# Mutating a nanobody against ElaA

The starting design was a 126-residue nanobody (VHH) modelled against the ElaA protein of Psychrobacillus.

Target sequence: MVTELLKFQEFSIERLYEVLKLRVDVFVIEQNCAYPELDAFDQYAMHLLFIEQDEVIAYSRIFPPGEMYEECTIGRVIVKEKARGKGLAKQLMQKSIDEAERLWGVDRIKICAQSHLENLYSSLGFECTSDEFLEDGIPHIYMIRKKHSN

Starting nanobody: QVQLQESGGGLVQAGGSLRLSCAASGGTDHIEAMAWFRQAPGKAREFAAGIRISSGRTDYEDSVKGRFTISRDNAKNTMYLQMNSLKPEDTAVYYCAASLRLGGPFAFRERIMDYWGKGTQVTVSS

Computed backbone of the complex, before any changes:
Amino acid sequence: MVTELLKFQEFSIERLYEVLKLRVDVFVIEQNCAYPELDAFDQYAMHLLFIEQDEVIAYSRIFPPGEMYEECTIGRVIVKEKARGKGLAKQLMQKSIDEAERLWGVDRIKICAQSHLENLYSSLGFECTSDEFLEDGIPHIYMIRKKHSN
Amino acid sequence: QVQLQESGGGLVQAGGSLRLSCAASGGTDHIEAMAWFRQAPGKAREFAAGIRISSGRTDYEDSVKGRFTISRDNAKNTMYLQMNSLKPEDTAVYYCAASLRLGGPFAFRERIMDYWGKGTQVTVSS
């Protein structure tokens, strides 16, 4: 498994299309949730890819502090259906956290998480900071991870 | 859910002043930005003034710079728009809006706003 961290401008056309198709397949089609998933923010983000046999099998989108929130944020977290059940979601999030710390020295990460994934993100040190709310008809919570200062 | 309620609209003569208020309630802890938009009759709704909650940084549409001042009272969860030197062109419905995101390059655009008030009418007579 190969890990790549890309700026928008560093994508090949073919890899960009693959990532965008994967996002639409998961967030619009699989989740049966019609919304403009391509939101024009991709040009301003870092993109983390897990690649196996020249195929993107996991992905996240990472924003620096002050862009989406005052905190750094990680979103668009995907593990391809055929690769699920192997702990890759936790590995992807841990790598996303590590890269954000390396790139920007962040001490806080804020996410807008689907509520059913709360236990996963709690295992990575995120704590719930809101009541549940609907976003595009899907229950969500905000969670914040603070860097361990010891 | 965040609820926004505007007040302070009314009729004023050109050159006069008004102060608009927007009270925010509900889950306000995650609001990143608030803004005033306005919609003149037959026109699209447009940005007028905005404030980032955490930093207090403000931004203004060019036609209101120097005349309008946005501010916020954190203790009351209330945003204000002080409107001075009002002109007939300022006649519009004024909407309070709030966003759960700063929006990066799209800061204070209508597409970034998550919650909207019902609006308050401001009428400036010549």

Residues are numbered sequentially along each chain, not by an antibody scheme.

The nanobody sat mostly on target loops. Its CDR3 covered a hydrophobic patch formed by the target's Ala40, Phe41 and Tyr44, and made backbone hydrogen bonds with target Glu67 and Met68. CDR2 lay beside target Glu70, while CDR1 reached target Lys110, Thr129 and Tyr142, with binder Glu32 forming a salt bridge to that lysine.

Every structure described here, and every gain or loss, was computed rather than measured. Each variant was made from, and compared with, the best design so far, called the template.

## 1. I112V

Binder Ile112, in CDR3, rested against target Phe41. Shortening it to valine was predicted to be harmful. Valine kept no steady contact with the target, suggesting that isoleucine's extra carbon was needed to reach the ring.

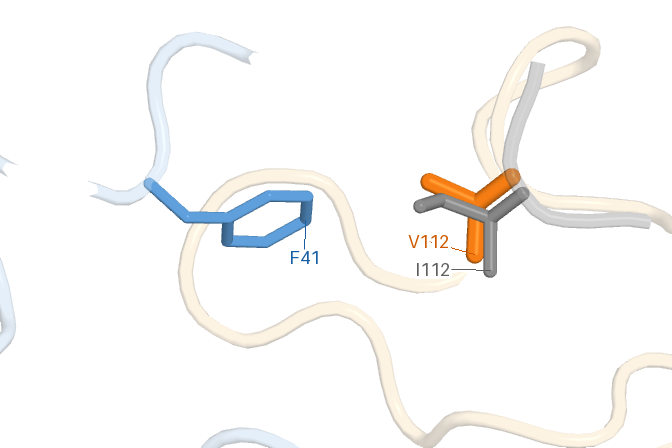
I112V beside target Phe41, with the old side chain in gray, the new one in orange and the target's residues in blue. Only one of the repeated predictions is pictured each time, with dashes for its possible hydrogen bonds; the description keeps to bonds found in a majority of the models.

## 2. R101W

Arg101, in the binder's CDR3, lay against target Met68. Tryptophan was predicted to be very harmful here. The variant could not be placed on the target with confidence, so its contacts offer no explanation, though the rigid ring may have been hard to accommodate.

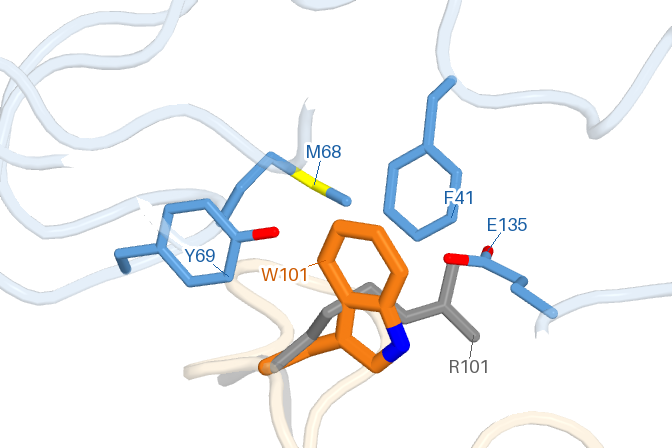
R101W laid onto the template's pose, with target Phe41, Met68, Tyr69 and Glu135.

## 3. F106Y

The ring of binder Phe106, in CDR3, touched target Ala40, Phe41 and Tyr44. Tyrosine was predicted to be helpful, and this variant became the template. It kept those contacts and added a hydrogen bond to the Ala40 backbone, so its hydroxyl probably anchored a ring that already fitted.

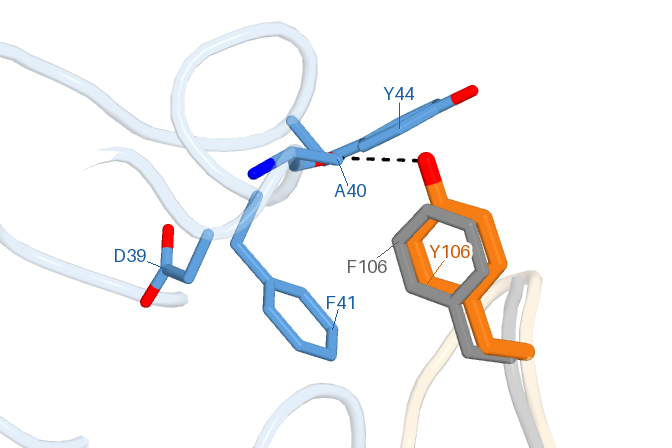
F106Y with target Asp39, Ala40, Phe41 and Tyr44.

## 4. S54K

In CDR2, binder Ser54 sat against target Glu70. The mutation to lysine was predicted to be helpful and was carried forward. Lysine still touched Glu70 and formed a salt bridge with target Glu71, an attraction that apparently outweighed its closeness to the positive target Lys110.

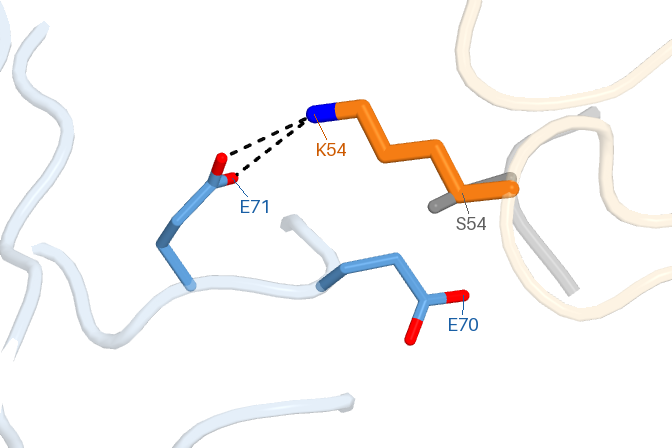
S54K with target Glu70 and Glu71.

## 5. S55T

The next binder residue, Ser55, only grazed target Glu70. Threonine, predicted to be helpful, joined Tyr106 and Lys54 in the template. Its own contact stayed marginal, but binder Arg52 gained a salt bridge to Glu70, and binder His30 regained a hydrogen bond to target Thr129. The branched side chain may have acted indirectly by steadying CDR2.

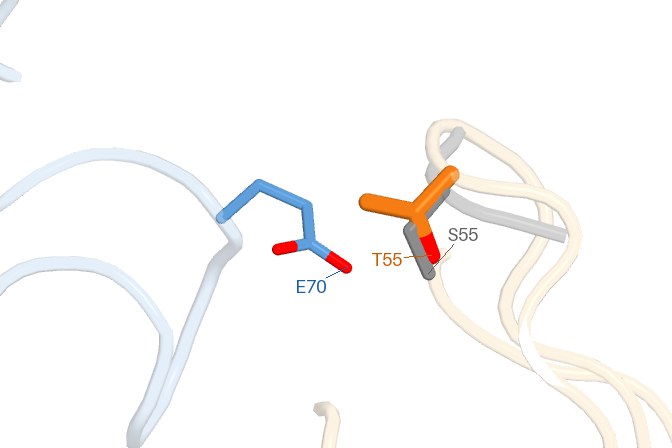
S55T near target Glu70.

## 6. T55N

Asparagine replaced binder Thr55, which had little contact with target Glu70. This was predicted to be harmful, so threonine stayed. Asparagine's contact was just as faint and does not explain the difference. Like serine, it lacks the beta branch that might shape this loop.

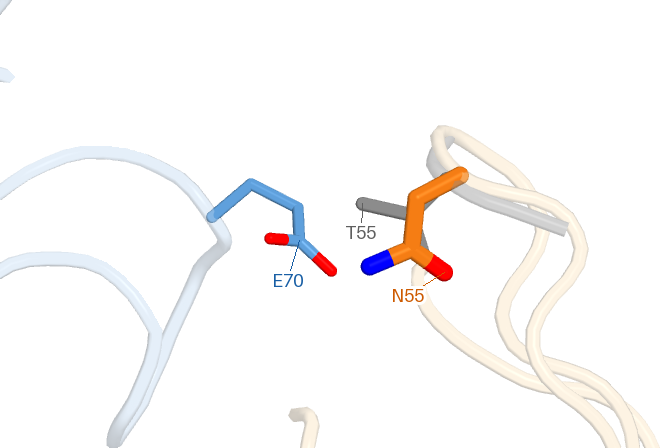
T55N near target Glu70.

## 7. H30D

Binder His30, in CDR1, hydrogen-bonded to target Lys110 and Thr129 and nestled against both, as well as target Tyr142. The prediction for aspartate was harmful. Only the Tyr142 contact survived, and no salt bridge to Lys110 appeared, perhaps because aspartate was too short to span the site.

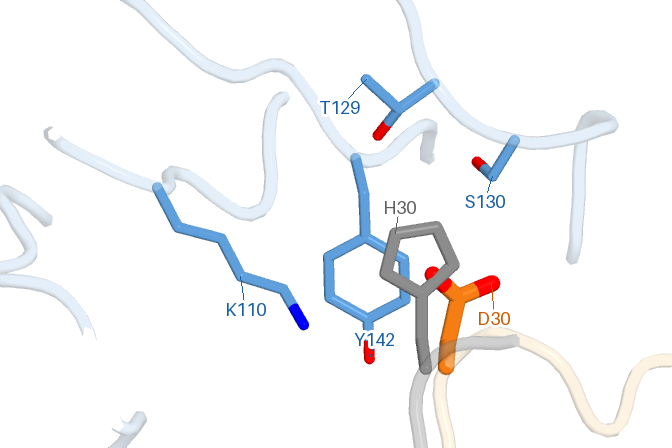
H30D with target Lys110, Thr129, Ser130 and Tyr142.

## 8. L102Y

Leu102, in the binder's CDR3, fitted among target Gly66, Met68, Tyr69 and Glu70, with a backbone hydrogen bond to Met68. Exchanging it for tyrosine was predicted to be strongly harmful. No reliable pose emerged. One possibility is that this target loop had no room for a larger, flatter side chain.

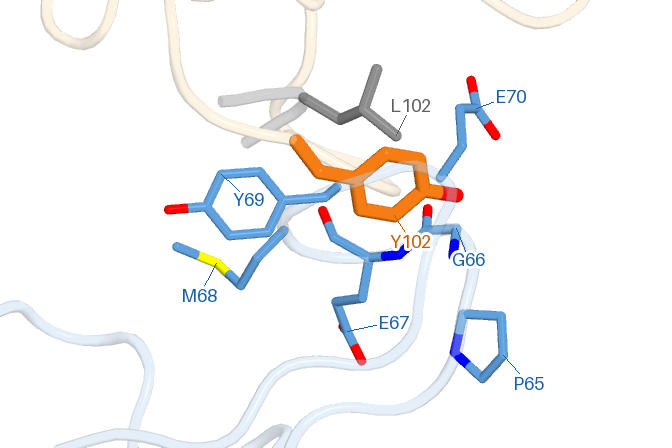
L102Y laid onto the template's pose, with target Pro65 through Glu70.

## 9. Y106W

Binder Tyr106 covered target Ala40, Phe41 and Tyr44 and hydrogen-bonded to the Ala40 backbone. Enlarging it to tryptophan was predicted to be harmful. The hydrogen bond remained, but the Tyr44 contact disappeared, and binder His30 lost part of its hold on target Lys110 and Thr129. The bigger ring seemed to match the patch less well.

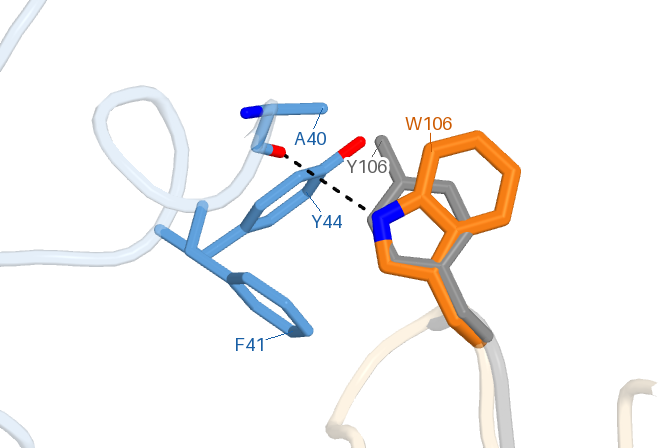
Y106W with target Ala40, Phe41 and Tyr44.

## 10. K54F

Binder Lys54 touched target Glu70 and paired with target Glu71. Phenylalanine in its place was predicted to be very harmful. It kept the Glu70 contact but not the salt bridge, and binder His30 again lost contacts. An uncharged ring was probably a poor partner for this acidic stretch.

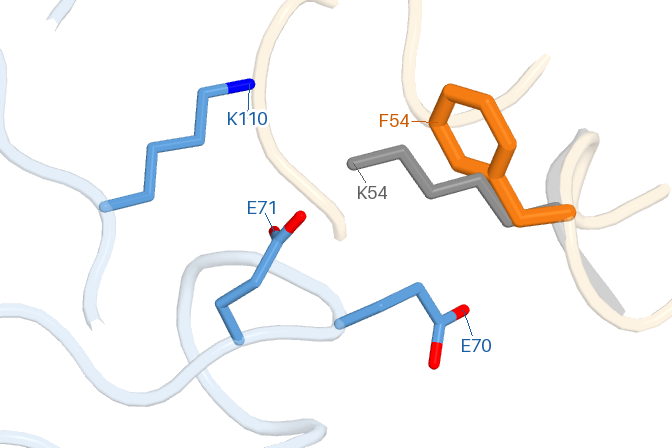
K54F with target Glu70, Glu71 and Lys110.

## 11. Y106K

This variant put lysine in place of binder Tyr106, the ring on target Ala40, Phe41 and Tyr44. The predicted effect was severely harmful. Lysine merely brushed Tyr44, and binder His30 let go of target Lys110. New contacts elsewhere, including a salt bridge from binder Arg101 to target Asp39, did not compensate. A flexible, charged chain presumably could not replace a ring on this hydrophobic patch.

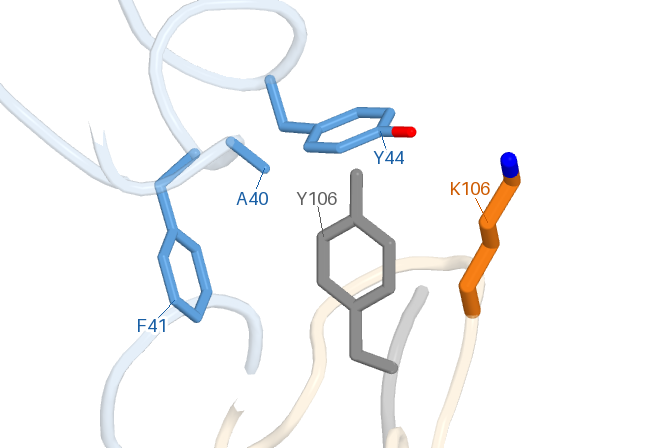
Y106K with target Ala40, Phe41 and Tyr44.

## 12. Y106H

Histidine was tried next where binder Tyr106 met target Ala40, Phe41 and Tyr44. It was predicted to be harmful. Like tryptophan, it kept the bond to the Ala40 backbone but missed Tyr44, and binder His30 lost a hydrogen bond to target Thr129. Of the residues tried, only tyrosine combined the backbone bond with the Tyr44 contact, which may explain its advantage.

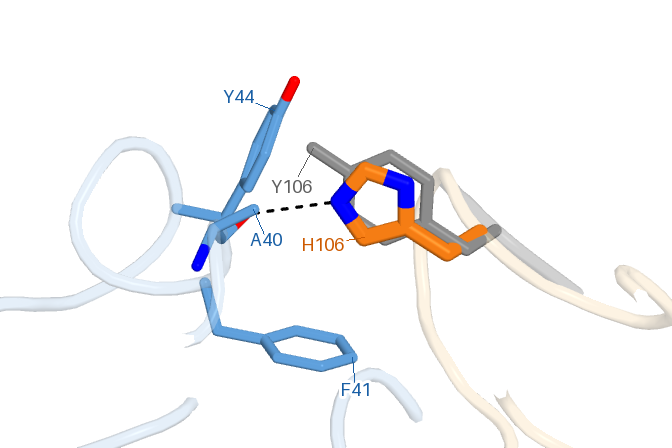
Y106H with target Ala40, Phe41 and Tyr44.

## 13. P105M

Binder Pro105, in CDR3, leaned on target Tyr44. Methionine came out as harmful in the prediction. It still touched Tyr44, but binder His30 lost contacts with target Lys110 and Thr129. Proline's value may have lain in restraining the loop's backbone.

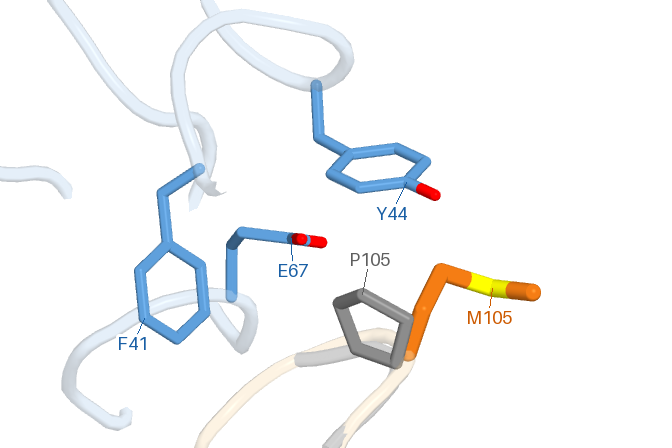
P105M with target Phe41, Tyr44 and Glu67.

## 14. R111L

Arg111, in the binder's CDR3, had initially hydrogen-bonded to the backbone of target Asp39, but in the template it only skimmed Asp39 and Ala40. Leucine was predicted to be harmful. It made no lasting target contact, and binder His30 lost some of its own. A positive charge near Asp39 may have been useful even without close contact.

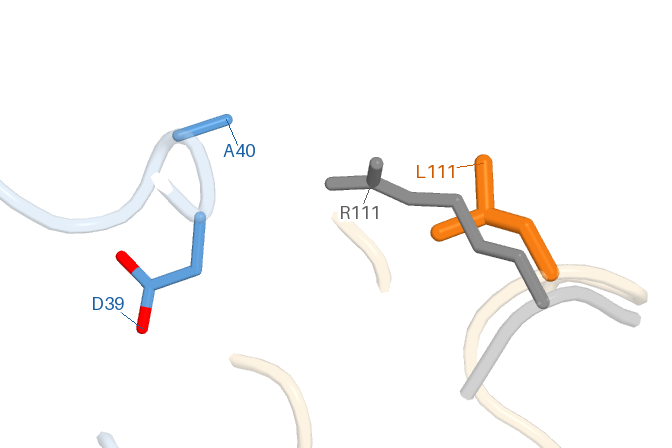
R111L with target Asp39 and Ala40.

## 15. R52H

Binder Arg52, in CDR2, formed a salt bridge with target Glu70. The mutation to histidine was predicted to be very harmful. Shorter and mostly uncharged, histidine hardly reached Glu70, making the lost bridge the likely cause.

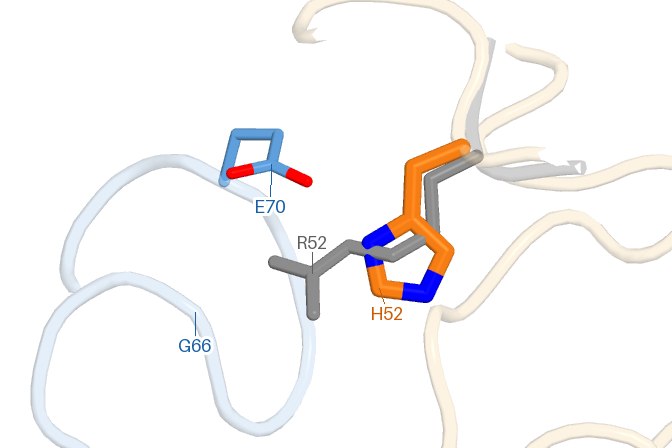
R52H with target Gly66 and Glu70.

## 16. G104I

Binder Gly104, in CDR3, shared a backbone hydrogen bond with target Glu67. Isoleucine was predicted to be strongly harmful. It kept that bond and even added packing against Glu67, but binder His30 lost hydrogen bonds to target Lys110 and Thr129 and picked up target Ser130. The added bulk may have strained the loop and shifted the nanobody.

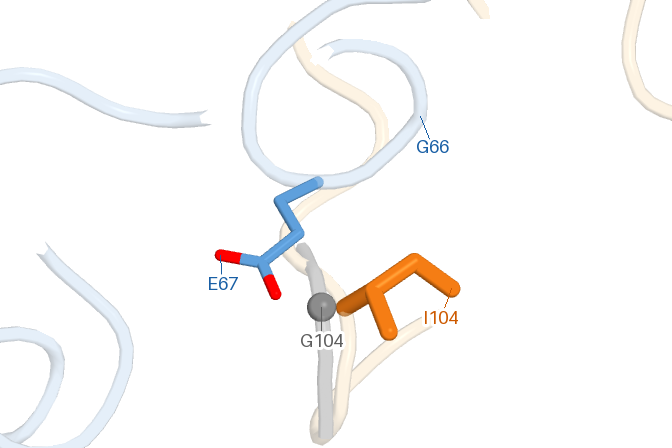
G104I with target Gly66 and Glu67.

## 17. K54S

Binder Lys54, in contact with target Glu70 and Glu71, was returned to the original serine. The reversal was predicted to be very harmful. Serine touched Glu70 but, like phenylalanine, made no salt bridge to Glu71, supporting the inference that lysine's charge mattered.

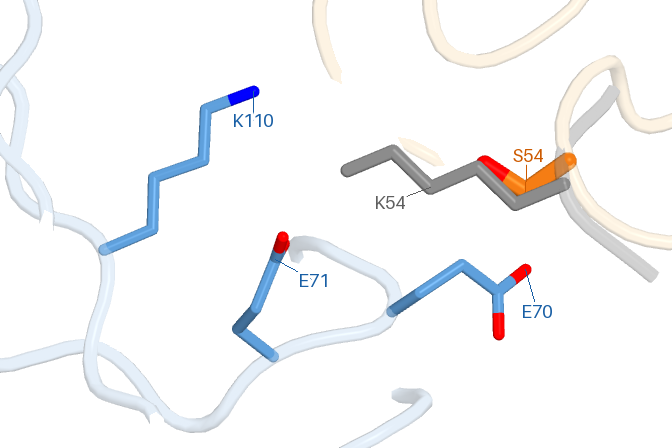
K54S with target Glu70, Glu71 and Lys110.

## The final design and what ElaA wants

The best design was S54K/S55T/F106Y, which was predicted to be far better than the start and had a confidently modelled interface.

Final sequence: QVQLQESGGGLVQAGGSLRLSCAASGGTDHIEAMAWFRQAPGKAREFAAGIRIKTGRTDYEDSVKGRFTISRDNAKNTMYLQMNSLKPEDTAVYYCAASLRLGGPYAFRERIMDYWGKGTQVTVSS

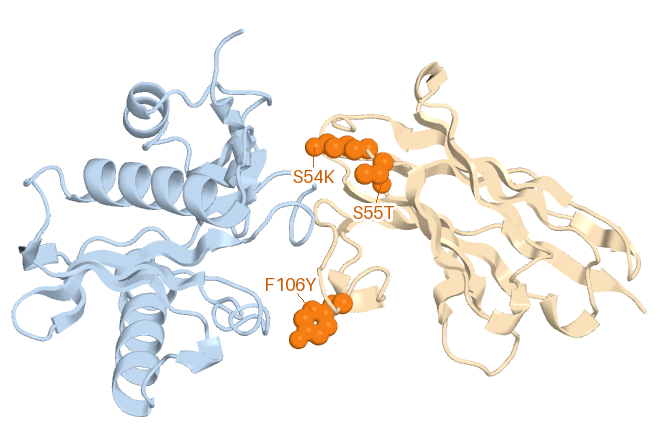
The final complex, with the target in pale blue, the binder in pale orange and the side chains that differ from the start as orange spheres.

The predictions favor a CDR3 that fits the target's Ala40, Phe41 and Tyr44 closely. That means tyrosine at binder position 106, for both packing and a hydrogen bond, supported by binder Pro105 and Ile112. Along the target loop around Met68, they favor keeping binder Arg101, Leu102 and Gly104.

Opposite target Glu70 and Glu71, they favor long, positive side chains, as in binder Arg52 and Lys54, with threonine at 55. In CDR1, they favor His30 spanning target Lys110, Thr129 and Tyr142. Binder Glu32 also paired with Lys110, but was never varied.

The binder changes most disfavored were bulky replacements at 101, 102 or 104, loss of positive charge at 52 or 54, and lysine at 106. Shorter side chains at 30, 111 or 112, methionine at 105, asparagine at 55, and tryptophan or histidine at 106 were predicted to cost less, but are also best avoided.